Designing a nanobody against a YlxR domain-containing protein

The target is a YlxR domain-containing protein from Thermaceae: MPVKHVPQRMCVACRARRPKRELLRIVLTEGGPVLDPSGRRPGRGAYVCPDNPECWAEKKLRRFAGAGAGVLSRALQTLLEPRDIGSTNPSDLTAQKAREG

Starting nanobody, numbered sequentially along the chain: QVQLVESGGGLVQAGGSLRLSCAASGSISDLVQTGWYRQAPGKQRELVAVIRIGLKPTYADSVEGRSTISSDNAKNTVYLQLSSLKPEDTAVYYCNAVEVILFKNVRLQDYWGQGTQVTVSS

Backbone model:
């Protein structure tokens, strides 16, 4: 019988504790915050809810990311907001930027 | 970079099932999205199913209830199970992966496989 062990981490924005696999890992580097989807980047990481837009707000991320909070906030919104059905270019940020702007 | 190799396509009778596989290799640590698109002759490429990091899978309406996307992290492989296949499911199916690059501006890089043909006969 396997032992039920689910690593828990706290979201830096809303402070909810959730299973680690449900959170998006972020690592601060000298170049700013970097998303770490695989969890394999070296260094100490922080975690954010990928399914709660309130957790992507710049002000909620500022204590963790400092000057990088704006870039991190935009990255999370860009990656995690629903995309239009029928898009043929999943990596094309131009349509998302025009919609936001 | 990232290479994607699809397999599992072929000819199948209407009502049948197929499982498509997409094996990823290379620098896969920064992939934030993987999924399947398809393109039928004379049509635009369209989303079939996608997994975004930390989110439940998303499916196109045309395959909702007849498809399941899943992943096996140990094999670095993403699967698309298709069932109750219809002739309109005939298309080339492409595996897609999206890598995030965070510099001064947020940028995404996508990668595509070569495609695998699925043909559903009536």

No experiment backs the structures or binding outcomes here; all are computed predictions.

1. Problem: The starting nanobody is our reference. In its CDR1, L31 grazes the target's P37, and in CDR3, V100 packs on the target's L35. What follows from L to R at position 31 and V to L at position 100? Solution: Predicted affinity decreases. The mutant has no reliable pose, so neither the added charge nor the added bulk can be singled out.

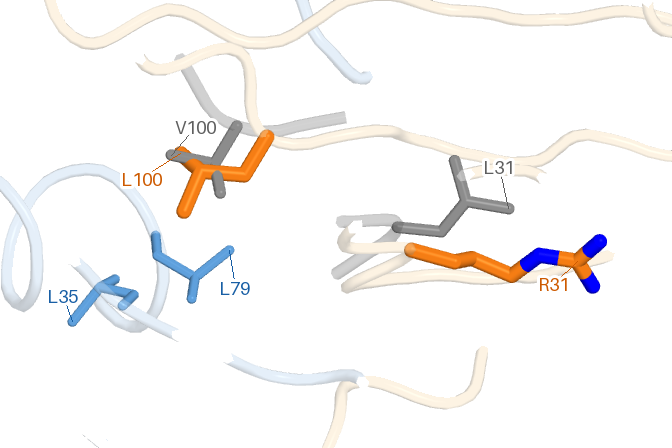
L to R at position 31 and V to L at position 100 near target L35 and L79, with old side chains gray, new ones orange and target residues blue. In every panel, a dashed line is a polar contact in that particular model; the description keeps to bonds found in a majority of the models.

2. Problem: In CDR3, L102 touches the target's V34 and A75, and L108 its L79, S91 and L93. How do L to M at position 102 and L to Y at position 108 fare? Solution: Predicted binding is essentially unchanged. M102 spreads across a wider hydrophobic patch and Y108 reaches target T78 and T94, but the pose shifts and hydrogen bonds to target R83, T88 and S91 disappear. Gains and losses may cancel.

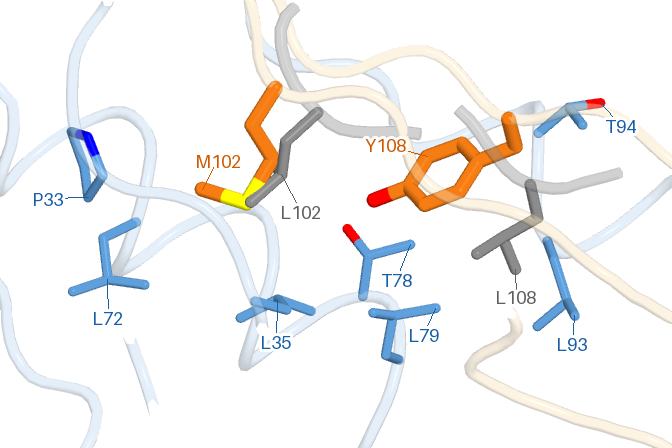
L to M at position 102 and L to Y at position 108, with target P33, L35, L72, T78, L79 and L93.

3. Problem: L55 in CDR2 rests on the target's P50 and D51. What if L to Y at position 55 joins L to M at position 108, where leucine meets target L79, S91 and L93? Solution: The pair is computed to be unfavorable. No dependable pose emerges to show why.

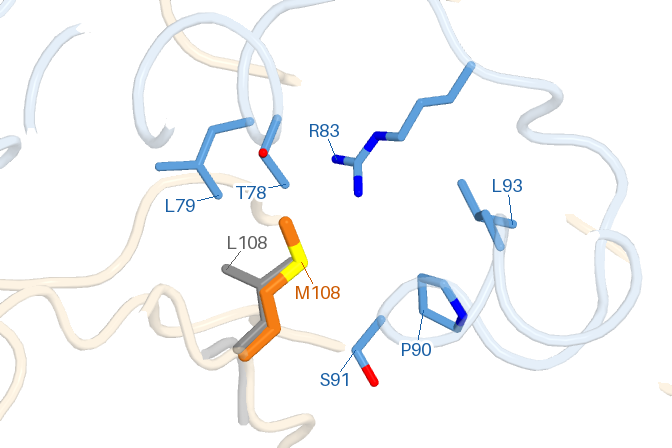
L to M at position 108, with target L79, S91 and L93.

4. Problem: D30 in CDR1 forms a salt bridge with the target's R41. What about D to S at position 30, with L to Y at position 55 again replacing the leucine on target P50 and D51? Solution: Predicted affinity holds about level, and the reference stays. S30 only brushes R41, while Y55 hydrogen-bonds to the target's L80 backbone, perhaps compensating for the lost salt bridge.

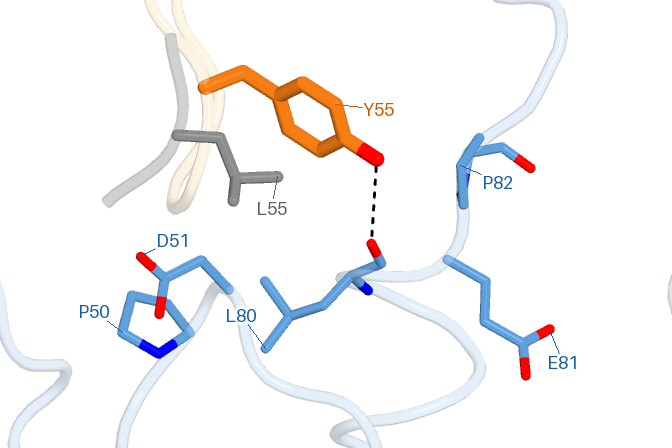
L to Y at position 55, with target P50, D51 and L80.

5. Problem: I53 in CDR2 packs against the target's L24 and P37. What does I to S at position 53 do alongside D to E at position 30, which lengthens the partner of target R41? Solution: Predicted binding is reduced, and the pose is uncertain. Serine may be too small and polar for this hydrophobic spot, though the glutamate could also contribute.

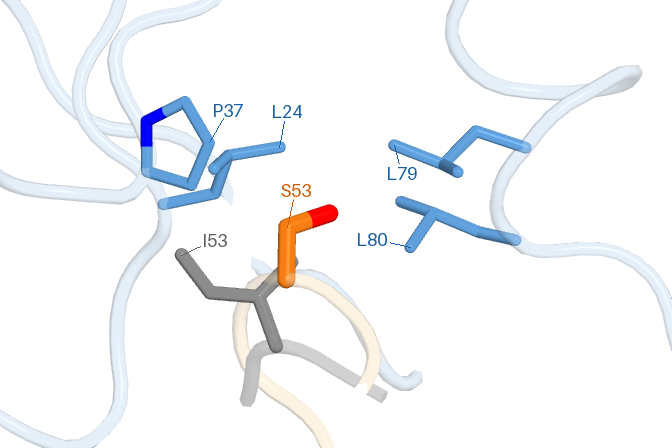
I to S at position 53, with target L24 and P37.

6. Problem: Q33 in CDR1 hydrogen-bonds to the target's R83, and D110 in CDR3 to its S91. Is there room for Q to W at position 33 and D to E at position 110? Solution: This mutant scores below the reference and cannot be placed with confidence. Either larger side chain might disturb the local fit.

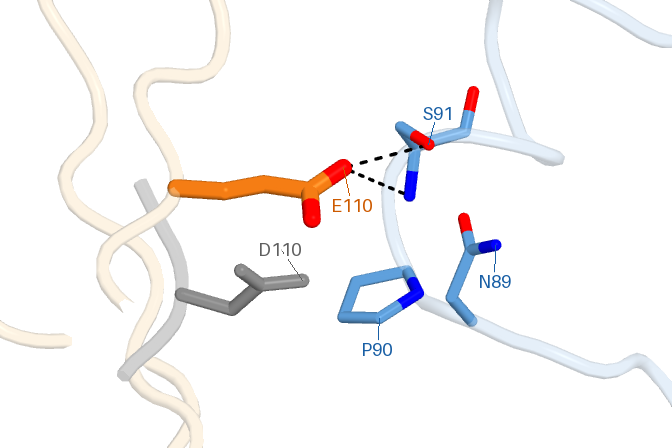
D to E at position 110, with target N89, P90 and S91.

7. Problem: V32 in CDR1 packs on the target's P37, while G54 in CDR2 hardly reaches its E22 and P50. What comes of V to I at position 32 and G to A at position 54? Solution: Predicted affinity increases, and this mutant becomes the reference. I32 keeps the P37 contact, A54 packs on target E22, L23 and P50, and binder R52 and V106 gain contacts with target L79. The two added carbons probably fill small gaps, though their shares cannot be separated.

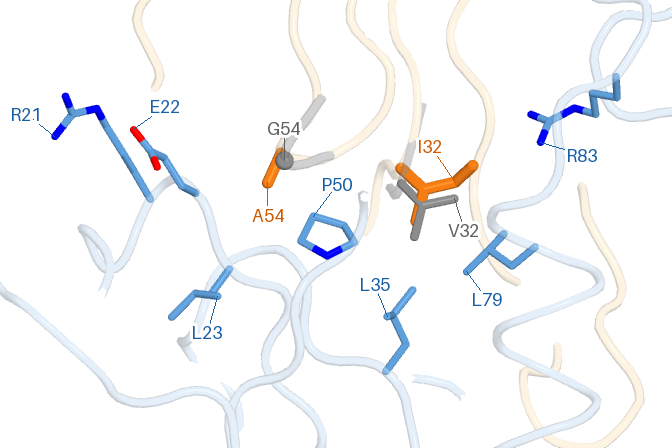
V to I at position 32 and G to A at position 54, with target E22, L23, P50 and L79.

8. Problem: In CDR3, K104 lies against the target's V71, and L108 against its S91 and L93. What is the effect of K to P at position 104 with L to Y at position 108? Solution: Predicted affinity falls sharply, with no trustworthy pose. Tyrosine was tolerated in mutant 2, so proline may be distorting the loop, but the other mutations differ too.

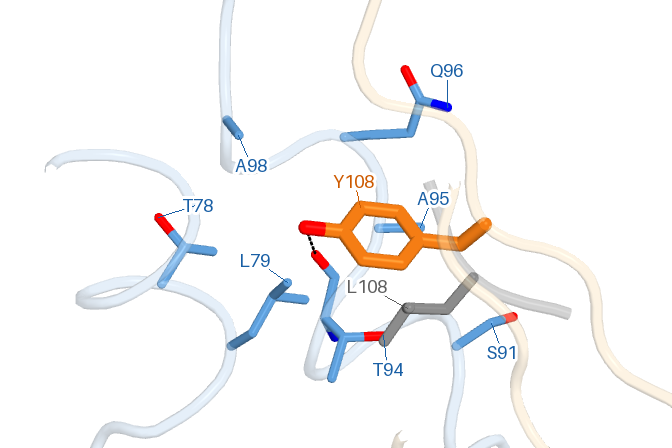
L to Y at position 108, with target T78, L79 and S91.

9. Problem: L108 still contacts the target's S91 and L93. How does L to H at position 108 fare alone? Solution: It is computed to be strongly unfavorable, and no convincing pose is found. The polar ring probably suits this largely hydrophobic patch poorly.

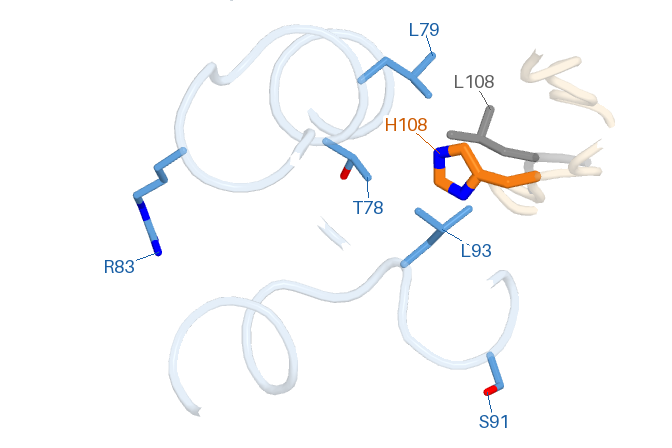
L to H at position 108, with target L79, S91 and L93.

10. Problem: A54 sits against the target's E22, L23 and P50, and N96 in CDR3 against its P90. What happens with A to V at position 54 and N to F at position 96? Solution: The mutant scores below the reference. F96 still meets P90, but V54 retains only P50, and binder Q33 and Y37 lose hydrogen bonds. Branched valine may fit less snugly than alanine, although phenylalanine could share the blame.

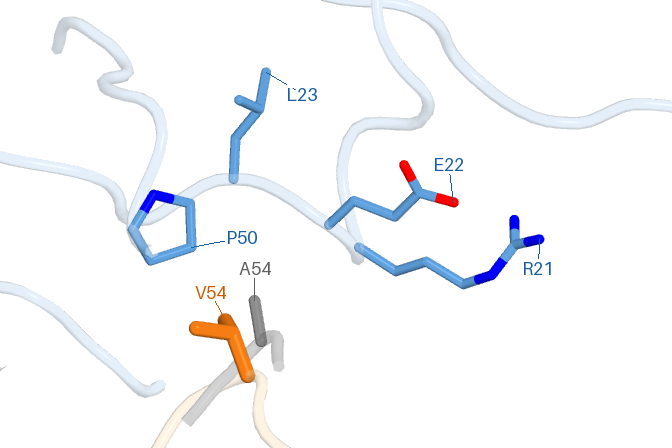
A to V at position 54, with target E22, L23 and P50.

11. Problem: S29 in CDR1 shares a backbone-to-backbone hydrogen bond with the target's S38. Where does S to Q at position 29 lead? Solution: Predicted binding is improved, so Q29 enters the reference. Yet it only skims target P37 and S38, and binder V106 loses its contact with target L79. The contacts do not explain this gain.

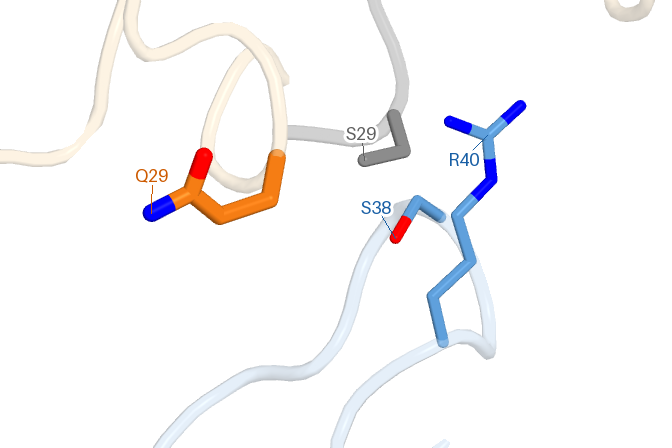
S to Q at position 29, with target S38 and R40.

12. Problem: D30 remains paired with the target's R41. What does D to Y at position 30 bring? Solution: Predicted affinity falls steeply, and the pose becomes unreliable. Since serine was tolerated in mutant 4, the ring's bulk may matter in addition to the lost charge.

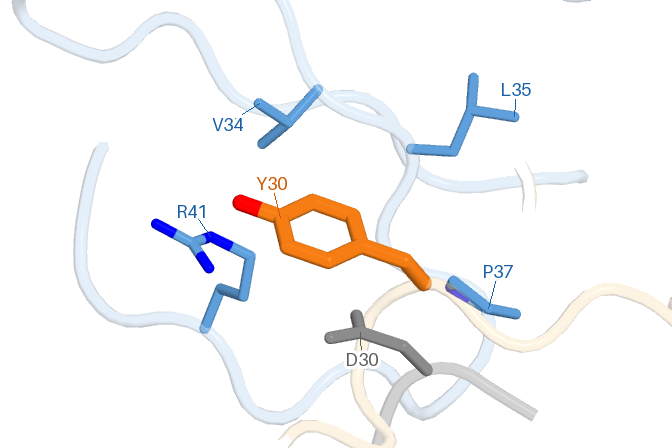
D to Y at position 30, with target P37 and R41.

13. Problem: V100 now makes only glancing contact with the target's L35. Does V to A at position 100 matter? Solution: Predicted binding is greatly reduced. A100 touches target L79, but binder N96, V98 and F103 lose their packing on target P90, S91 and P33, respectively. Valine may help hold CDR3 in shape.

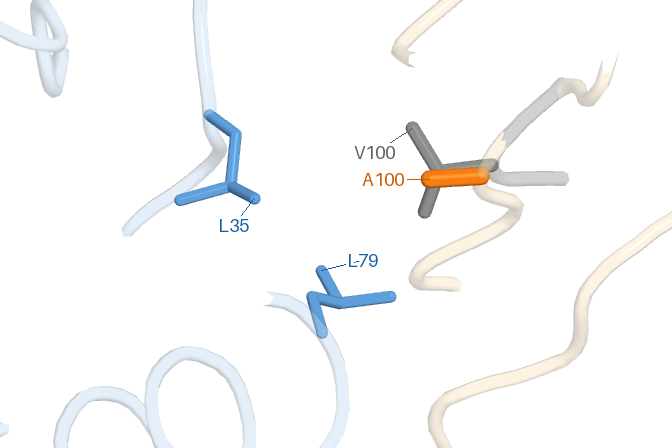
V to A at position 100, with target L35 and L79.

14. Problem: L55 covers the target's P50 and D51, and L108 its S91 and L93. How do L to V at position 55 and L to Q at position 108 compare? Solution: The mutant scores far below the reference, in a shifted pose. V55 has no lasting contact, Q108 meets target T78 and hydrogen-bonds to R83, and several framework contacts vanish. One new hydrogen bond seemingly cannot replace the packing of two leucines.

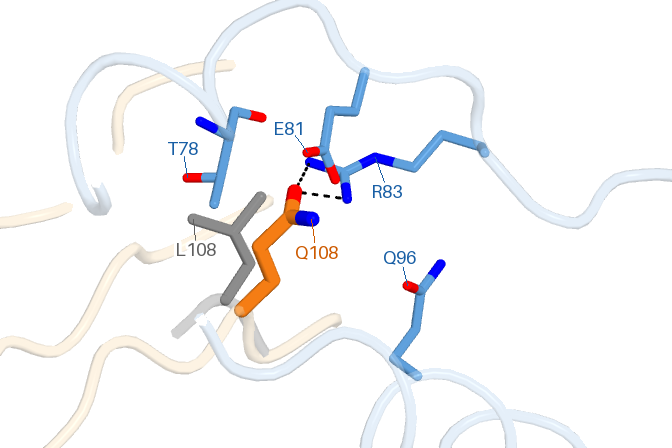
L to Q at position 108, with the old binder laid onto the new pose beside target T78 and R83.

15. Problem: Q33 hydrogen-bonds to the target's R83, while L102 no longer has a consistent target contact. What results from Q to M at position 33 and L to E at position 102? Solution: Predicted affinity rises, and both mutations join the reference. M33 packs on target P90 and binder V106 regains target L79, although some contacts with target I85 go. E102 has no stable partner, so methionine against the proline ring is a plausible cause, but it is not tested alone.

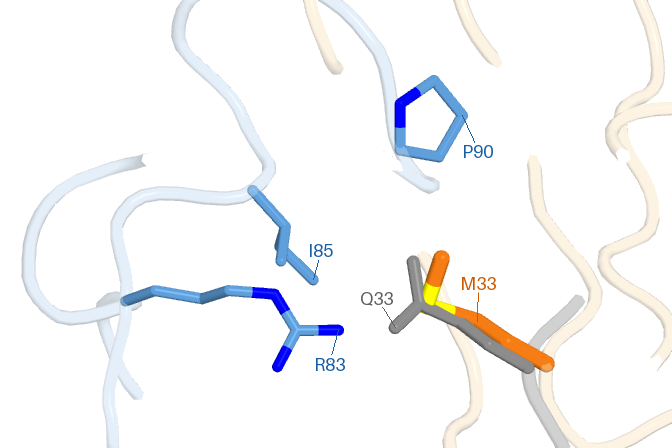
Q to M at position 33, with target R83, I85 and P90.

16. Problem: A54 contacts the target's E22, L23, L24 and P50, and L55 its P50 and D51. What about A to K at position 54 with L to F at position 55? Solution: Predicted affinity decreases greatly. Both positions keep their partners and F55 adds target L80, while binder I32 leaves target P37. Crowding is possible, but the contacts alone do not account for so large a drop.

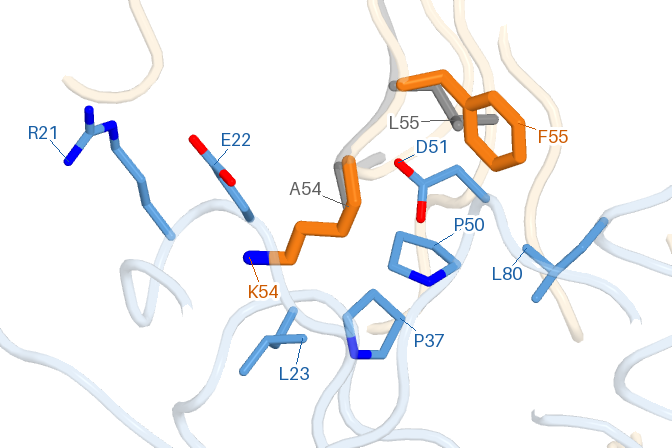
A to K at position 54 and L to F at position 55, with target E22, L23, P50, D51 and L80.

17. Problem: In CDR3, Q109 has no regular target partner, while D110 packs on the target's S91 and hydrogen-bonds to its side chain and backbone. What do Q to A at position 109 and D to N at position 110 do? Solution: Predicted binding is reduced, and the pose moves. A109 stays free, and N110 keeps only the side-chain bond. Aspartate's two acceptor oxygens may hold S91 better.

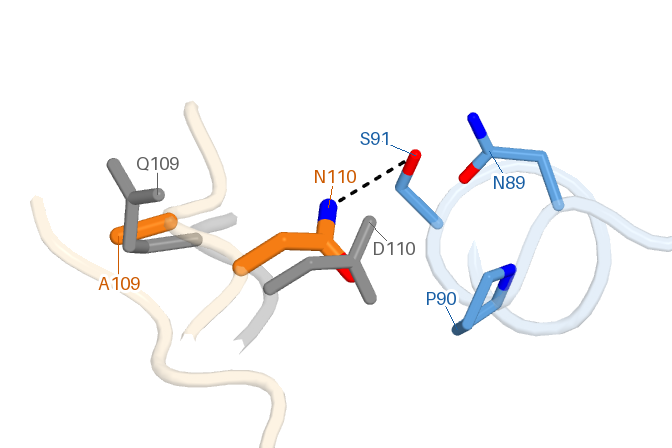
Q to A at position 109 and D to N at position 110, with target N89, P90 and S91.

18. Problem: I53 packs on the target's L24 and P37, and D110 bonds twice to its S91. How does I to P at position 53 fare with D to N at position 110? Solution: The combination is computed to be unfavorable. Binder P53 keeps P37 but loses L24, and N110 again lacks the backbone bond. That repeated loss suggests a preference for aspartate, though asparagine is never tried alone.

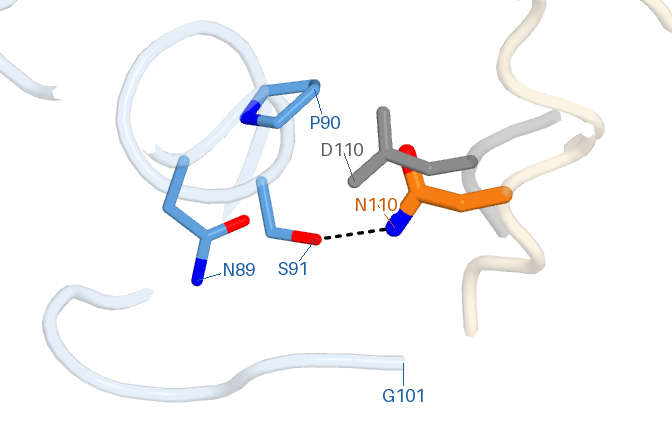
D to N at position 110, with target N89, P90 and S91.

The best design is mutant 15, which scores far above the start and has a confidently predicted interface. It carries Q29, I32, M33, A54 and E102: QVQLVESGGGLVQAGGSLRLSCAASGSIQDLIMTGWYRQAPGKQRELVAVIRIALKPTYADSVEGRSTISSDNAKNTVYLQLSSLKPEDTAVYYCNAVEVIEFKNVRLQDYWGQGTQVTVSS

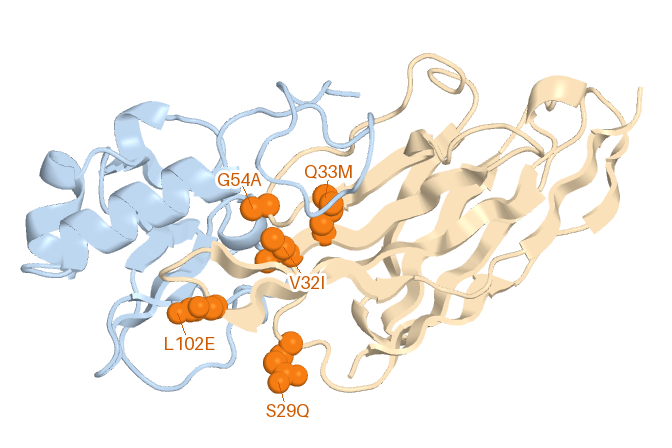
The whole final complex, with the target pale blue, the binder pale orange and side chains that differ from the start as orange spheres.

The predictions favor closely fitted, mostly hydrophobic packing on this target. In CDR3, F103 lies on the target's P33, V34, L35, L72, A75 and L76, while V106 and L108 cover its L79 and L93. Binder M33, Y37, N96, V98 and W112 surround the target's P90, and aspartate at position 110 hydrogen-bonds twice to its S91. Isoleucines at positions 32 and 53 meet the target's P37, and a small alanine at 54 and leucine at 55 fit against its P50. Glutamine at 29 is favored for reasons that remain unclear.

The clearest things to avoid, each computed to be strongly unfavorable alone, are tyrosine at position 30, alanine at 100 and histidine at 108. Paired mutations also argue, less firmly, against residues larger than alanine at 54, serine or proline at 53, proline at 104, glutamine at 108 and replacing aspartate at 110.